Engineer: How does a binder cover exposed leucine and methionine side chains while also accommodating the charged groups and bare backbone beside them? That is the problem at this site on a bacterial PTS EIIB type-2 domain-containing protein.

The target sequence is: MKVSKIMCACGSGLGSSLMVEMNIQDVLKKMGIEGISVSHSTTSDVKPGAADLFVVGRDLADFIKDVPEEQIIVLQNIIDKNELEEKLREKNIEA

The starting binder, a helical miniprotein of 84 residues, is: NNFSPEDQQKYREIAAEYLEAADVFARDVRSIAAVDDFERKLLPRLRQQARREIGSERFAEEVIRRIEARLRRMFDEARRRLAQ

The two are predicted to dock like this:
């Protein structure tokens, strides 16, 4: 999957989204992947075309509309880097 | 002291974001090493953002000082809890 931009969001607030963004950057670095823009945003910004891959908490999963399921990662535990790494690897990301 | 309303609003927004992130992290953190790692990554990010977004350089440095002090107290408290 070709990815230039990842956007993350959760319903808990901007601080929780910031933490998820930092974790995504850590995992991408561990995976040896460079050149991907990662940002955090509000729920209203999660829409088709806003990013190539969306990483959201389970509290937002039902509110994501018109984005293909393969472009969405739902985290059960937003602070679990192992879960995040597993789900990112499943997408076979290429910068 | 008489910093612009825009800079004061940026301070409130940045403070809310970083203090919430630290609070969420501290609730579930399971090791002192993880606290050290998170702090090491979070503080430079705060400094960069405050310097970028707050127009007054003097106020940006004061904001960094204020928020860092609160963050360090939160992380020290987490370390003490984990050391028990």
């Amino acid at each position: 999957m070709k990815v230039s931009k990842i956007m993350c969001a959760c319903g808990s607030g901007l601080g929780s989204s910031l933490m998820v963004e930092m974790n995504i950057q850590d995992v991408l670095k561990k995976m040896g992947i460079e050149g991907i823009s990662v940002s955090h945003s509000t729920t209203s910004d999660v829409k088709p075309g806003a990013a190539d891959l969306f990483v959201v908490g389970r509290d937002l999963a039902d509110f994501i509309k018109d984005v293909p399921e393969e472009q969405i990662i739902v985290l059960q535990n937003i602070i679990d880097k192992n879960e995040l790494e597993e789900k990112l690897r499943e997408k076979n990301i290429e910068a | 002291n008489n910093f612009s309303p825009e800079d004061q609003q940026k301070y409130r927004e940045i403070a809310a974001e970083y203090l919430e992130a630290a609070d969420v992290f501290a609730r579930d953190v399971r090791s002192i090493a993880a606290v050290d790692d998170f702090e090491r990554k979070l503080l430079p990010r705060l400094r960069q953002q405050a310097r970028r977004e707050i127009g007054s350089e003097r106020f940006a440095e004061e904001v960094i000082r204020r928020i860092e002090a609160r963050l360090r107290r939160m992380f020290d408290e987490a370390r003490r809890r984990l050391a028990q």

Analyst: All structures and outcomes here are computed, not measured, and real binding may differ. Each variant mutates the best binder so far, called the template.

Engineer: Would glutamate 17 to methionine, with alanine 69 to proline, help or hurt the interaction?

Analyst: It is predicted to help, and this becomes the template. On the binder's first helix, Glu17 lies against target Leu14 and Leu18 and hydrogen-bonds to target His40. Met17 keeps the Leu14 contact and gives up the hydrogen bond. A nonpolar chain may suit those leucine surroundings better, but Pro69, in the third helix without a lasting target contact, could also contribute.

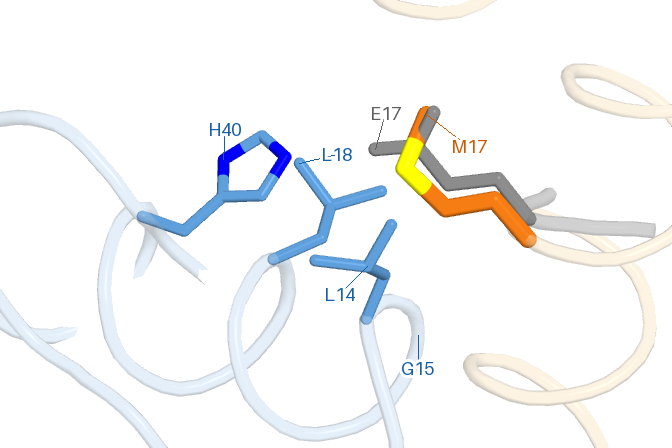
Glutamate 17 to methionine, with the old side chain gray, the new one orange, and target Leu14, Gly15, Leu18 and His40 blue. The close-ups each come from a single predicted structure, whose polar contacts are dashed; the text goes by what most predictions agree on, which may be fewer bonds.

Engineer: Does the variant with tyrosine 18 to phenylalanine and proline 44 to alanine retain less affinity than the template?

Analyst: No, it is predicted to hold more, and both mutations carry forward. Either ring at binder position 18 rests on target Leu18, and dropping the hydroxyl may suit that greasy neighbour. Position 44 makes no steady target contact, though removing proline could stabilize the second helix. The two effects cannot be separated.

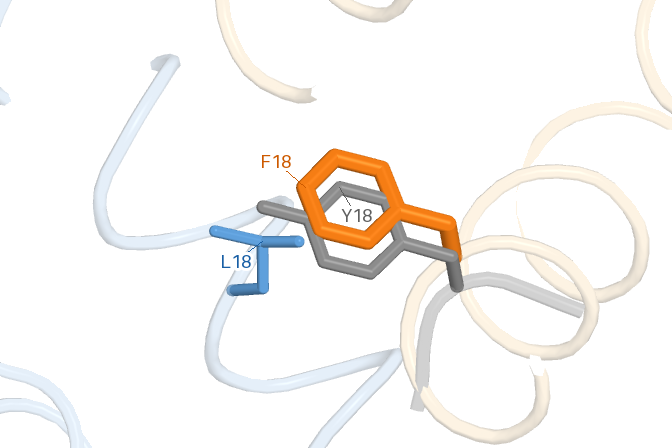
Tyrosine 18 to phenylalanine beside target Leu18.

Engineer: With aspartate 28 to glycine and glycine 55 to arginine, should the binder keep, gain or lose binding?

Analyst: It is expected to keep about the same binding, so the template stays. Binder Asp28, in the first helix, leans on target Ile79, which glycine only grazes, suggesting that this contact matters little. Loop position 55 has no regular partner on the target either way.

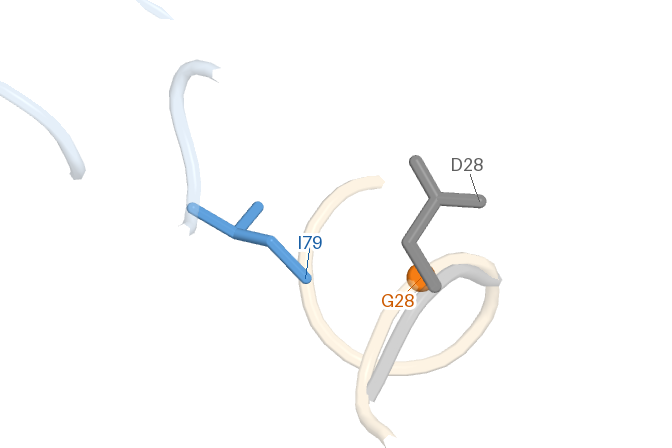
Aspartate 28 to glycine near target Ile79.

Engineer: Tighter or looser after phenylalanine 25 to leucine, leucine 42 to alanine and arginine 45 to isoleucine?

Analyst: Far looser, by prediction, with no reliable placement of the binder. In the template, Phe25 covers target Met19, Leu42 covers target Met22, and Arg45 lies across target Leu18 and Met22 while pairing with target Glu21. Smaller side chains probably strip away nonpolar cover, and isoleucine cannot form the salt bridge.

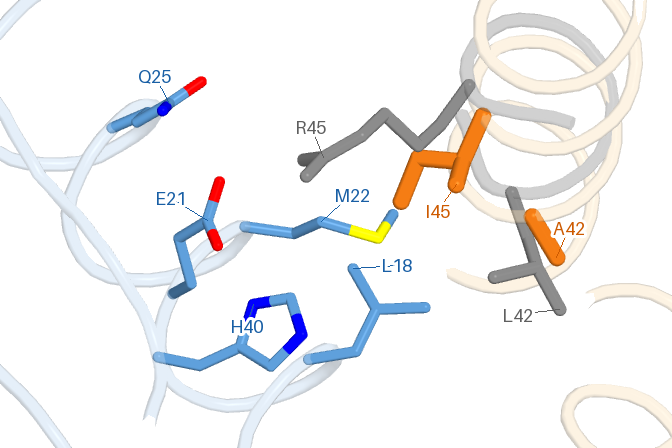
Arginine 45 to isoleucine and leucine 42 to alanine, overlaid on the template's pose by target Leu18, Glu21 and Met22.

Engineer: How would glutamate 20 to glycine, valine 24 to isoleucine and aspartate 37 to proline change engagement?

Analyst: They greatly weaken modelled engagement. Binder Glu20 hydrogen-bonds to the backbone of target Gly15, which glycine scarcely reaches. Pro37 loses the salt bridge that binder Asp37 makes with target Lys81, and binder Arg45 slips off target Met22. Ile24 meets target Ser16 and Met19 just as valine does. The lost polar links are plausible causes, as is putting glycine and proline into helices.

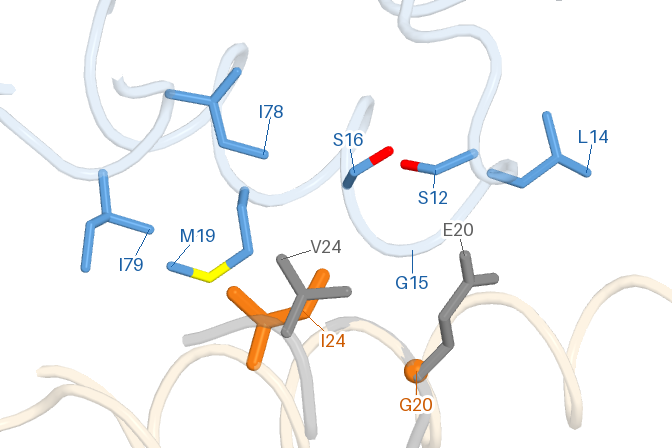
Valine 24 to isoleucine and glutamate 20 to glycine near target Gly15, Ser16 and Met19.

Engineer: Do glutamate 53 to aspartate and glutamate 77 to alanine reduce affinity?

Analyst: No, predicted affinity seems steady, and the template is unchanged. These positions, in the binder's second and third helices, have no persistent target contact before or after, which may explain their tolerance.

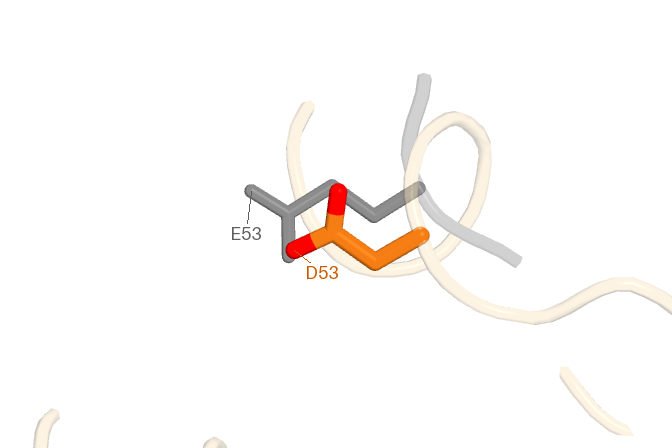
Glutamate 53 to aspartate, with no target residue near enough to draw.

Engineer: Would phenylalanine 18, phenylalanine 38 and leucine 42, each changed to tyrosine, help or hurt?

Analyst: They are predicted to hurt badly. On the binder's second helix, Phe38 sits against target Met19 and Met22. Tyr38 leaves both, instead hydrogen-bonding to target Asn23 and touching target Lys81. Binder Tyr18 and Tyr42 still meet target Leu18 and Met22, respectively. The new hydrogen bond may be a poor trade for methionine packing, although any of the added hydroxyls could be costly on a nonpolar surface.

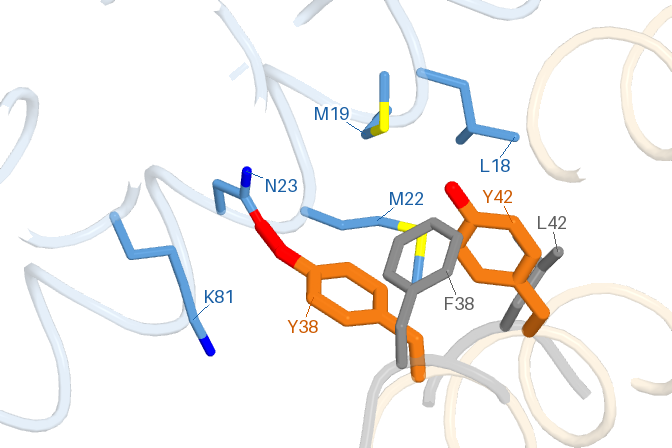
Phenylalanine 38 and leucine 42 to tyrosine, with target Met19, Met22, Asn23 and Lys81.

Engineer: Does phenylalanine 38 to tyrosine with leucine 42 to proline leave less affinity than the template has?

Analyst: Yes, far less is predicted, and the binding arrangement becomes uncertain. Both original side chains contact target Met22, with Phe38 also reaching target Met19. Proline lacks the backbone hydrogen that a helix uses, so it may distort this segment while tyrosine adds polarity beside the methionines.

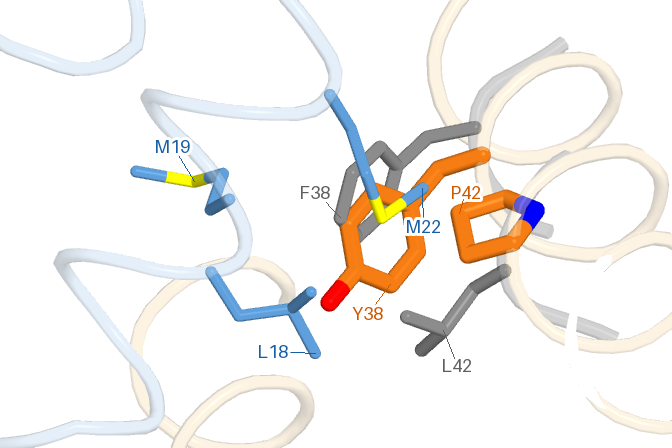
Phenylalanine 38 to tyrosine and leucine 42 to proline, overlaid on the template's pose by target Leu18, Met19 and Met22.

Engineer: Is binding kept, gained or lost with methionine 17 to glutamate, arginine 47 to glutamate and proline 69 to alanine?

Analyst: A large loss is expected. In this template, Met17 touches target Leu14, Leu18 and His40. Glu17 keeps the leucine contacts and hydrogen-bonds to that histidine, but binder Arg45 loses target Met22. Charge beside the leucines again looks unfavorable, although positions 47 and 69, neither in steady target contact, may act through the binder's fold.

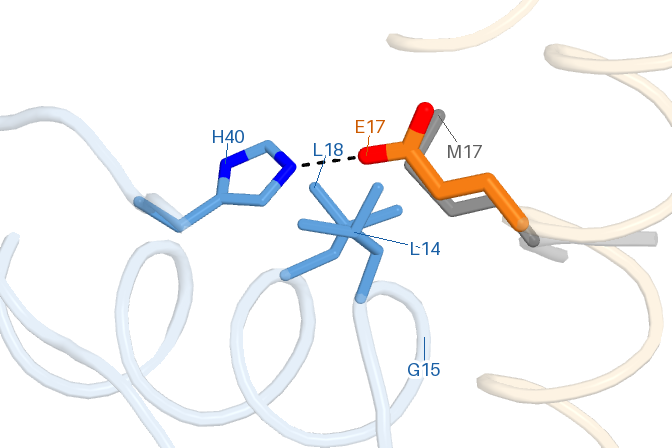
Methionine 17 to glutamate among target Leu14, Gly15, Leu18 and His40.

Engineer: Tighter or looser after aspartate 28 to glycine and glutamate 57 to glutamine?

Analyst: Neither, really, in the prediction, so neither is adopted. Gly28 again gives up most of the contact with target Ile79, and position 57, on the binder's third helix, stays out of the interface.

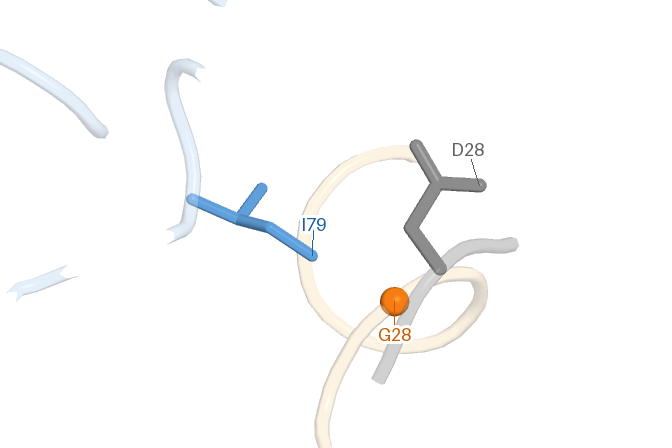
Aspartate 28 to glycine beside target Ile79.

Engineer: What do phenylalanine 38 to tryptophan and lysine 41 to phenylalanine do to engagement?

Analyst: They sharply weaken computed engagement, leaving no trustworthy pose. Binder Lys41 forms a salt bridge with target Asp26 that phenylalanine cannot replace. Tryptophan is largely nonpolar but may fit target Met19 and Met22 less well than the smaller ring. Either mutation could be responsible.

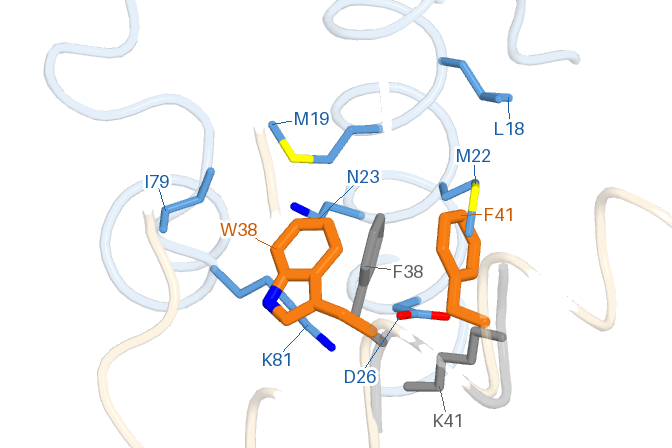
Lysine 41 to phenylalanine and phenylalanine 38 to tryptophan, overlaid on the template's pose by target Met19, Met22 and Asp26.

Engineer: Do alanine 21 to leucine, aspartate 28 to tyrosine and phenylalanine 38 to isoleucine reduce affinity?

Analyst: Yes, predicted affinity falls steeply, and the binder cannot be placed with confidence. Its Ala21 sits against target Gly15, where leucine may lack room. Tyrosine adds bulk near target Ile79, and isoleucine removes the ring from the target's methionines. Without a dependable structure, these remain possible causes only.

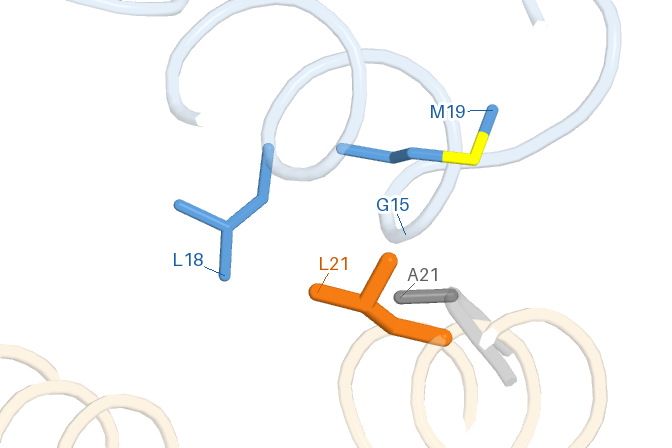
Alanine 21 to leucine near target Gly15, Leu18 and Met19.

Engineer: Would phenylalanine 25 to glutamate with phenylalanine 38 to isoleucine help or hurt?

Analyst: Hurt, heavily, according to the prediction, and the binder adopts a different pose. Both template rings contact target Met19. Binder Glu25 instead lies along the target loop from Asn77 to Ile79, hydrogen-bonding to the backbone of Ile78 and Ile79, while binder Ile38 merely brushes that loop. These bonds apparently do not compensate for the lost methionine contacts.

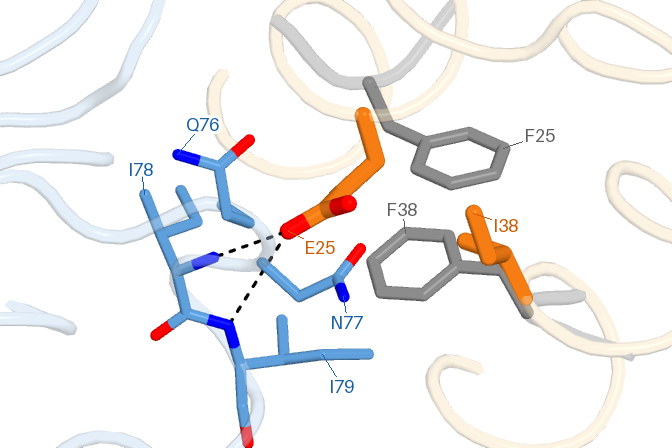
Phenylalanine 25 to glutamate and phenylalanine 38 to isoleucine, with the template overlaid, near target Asn77, Ile78 and Ile79.

Engineer: Does the variant with glutamate 6 to arginine and aspartate 28 to glycine retain less affinity?

Analyst: No, it is predicted to retain about the same, and the template stands. The charge reversal, early in the binder's first helix, involves no steady target contact, and easing away from target Ile79 again has no evident cost.

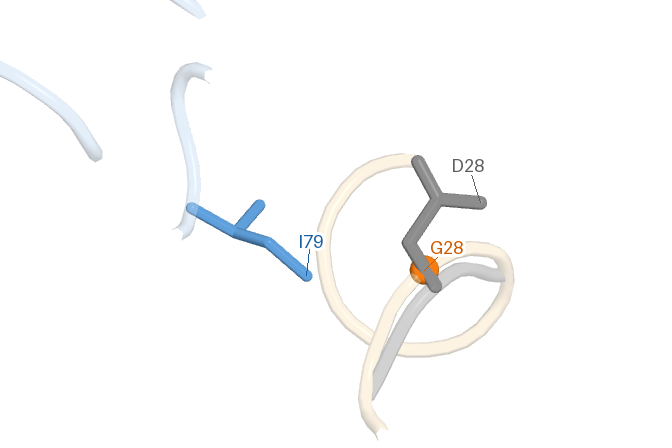
Aspartate 28 to glycine, shown with target Ile79.

Engineer: Should phenylalanine 18 to histidine, alanine 21 to valine and leucine 42 to methionine keep, gain or lose binding?

Analyst: The variant is expected to lose a great deal, and no convincing pose emerges. Histidine brings polarity to the contact with target Leu18, branched valine may crowd target Gly15, and methionine offers target Met22 a more flexible partner. Their separate effects are unknown.

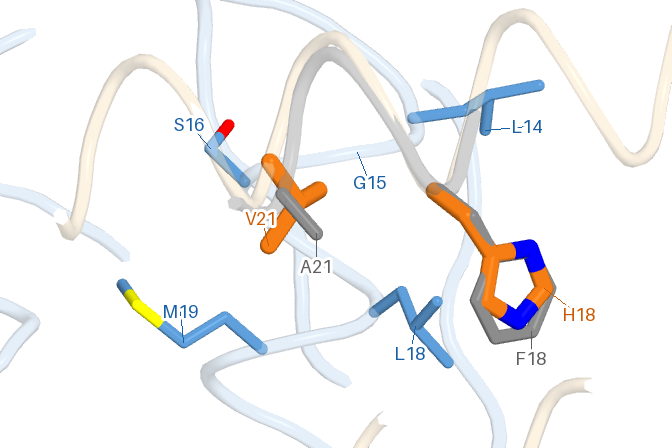
Alanine 21 to valine and phenylalanine 18 to histidine, overlaid on the template's pose by target Gly15 and Leu18.

Engineer: Tighter or looser after aspartate 28 to glycine, lysine 41 to arginine and glutamine 49 to threonine?

Analyst: Tighter, as modelled, and this becomes the template. Binder Arg41 keeps the salt bridge to target Asp26 and adds a hydrogen bond to target Asn23, though it remains near the like charge of target Lys81. Binder Glu20 also gains a hydrogen bond to target Ser16. Arginine's broad guanidinium group can serve several partners, making it a plausible contributor. Gly28 only skims target Ile79 and Thr49 has no steady target contact, but no variant isolates the arginine.

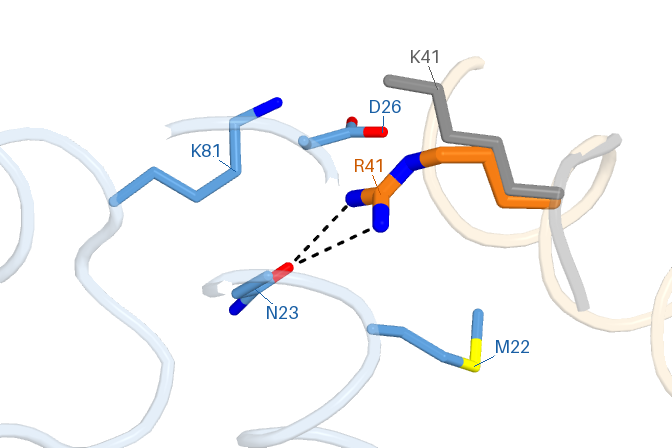
Lysine 41 to arginine with target Met22, Asn23, Asp26 and Lys81.

Engineer: How would methionine 17 to isoleucine and phenylalanine 38 to glutamine change engagement?

Analyst: They greatly weaken predicted engagement. Ile17 preserves the contacts with target Leu14 and Leu18, whereas polar Gln38 loses target Met19 and Met22, making it the likelier cause. Binder Arg41 now leans on target Met22 instead of Asp26, binder Phe25 loses target Ile79, and binder Asp37 loses its salt bridge to target Lys81.

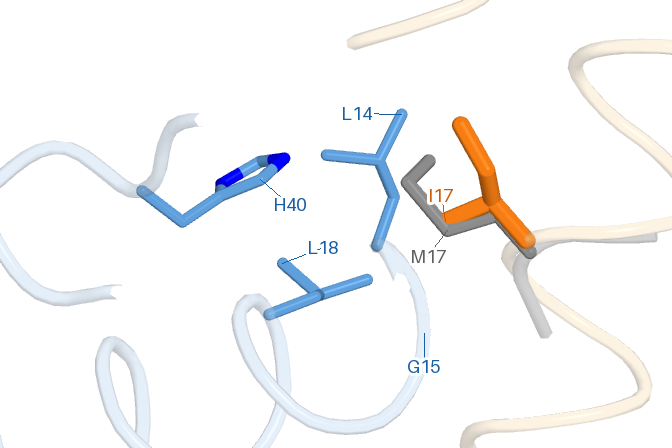
Methionine 17 to isoleucine beside target Leu14, Gly15, Leu18 and His40.

Engineer: Which design is best overall?

Analyst: The one combining Met17, Phe18, Gly28, Arg41, Ala44, Thr49 and Pro69. It is predicted to bind far better than the start, with a confidently modelled interface.

Its sequence is: NNFSPEDQQKYREIAAMFLEAADVFARGVRSIAAVDDFERRLLARLRQTARREIGSERFAEEVIRRIEPRLRRMFDEARRRLAQ

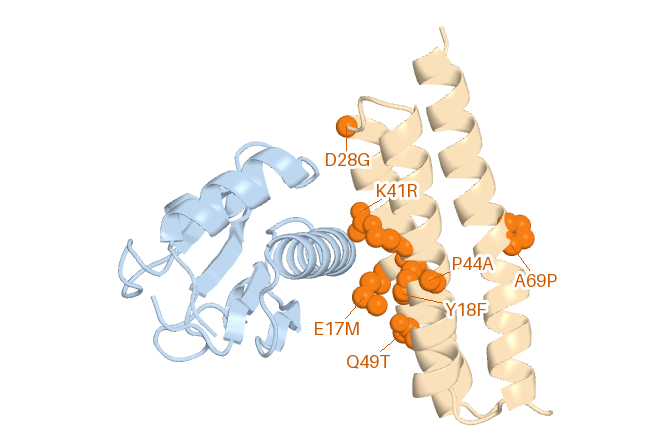
The final complex, with the target pale blue, the binder pale orange and side chains that differ from the start as orange spheres.

Engineer: What does this target want from a binder?

Analyst: The predictions favor nonpolar cover for target Leu14, Leu18, Met19 and Met22, supplied by binder Met17, Phe18, Val24 and Phe25 on the first helix and Phe38 and Leu42 on the second. Every variant replacing Phe38 fares far worse, as does each enlarging binder Ala21 opposite target Gly15, though all carry other mutations too.

Around that patch, they favor matched polar groups: binder Glu20 for target Gly15 and Ser16, binder Asp37 for target Lys81, binder Arg41 for target Asn23 and Asp26, and binder Arg45 for target Glu21. Binder position 28 appears to need no side chain. They argue against trading methionine packing for hydrogen bonds, adding bulk at position 21, removing the salt bridges, or putting proline at contact positions in the second helix.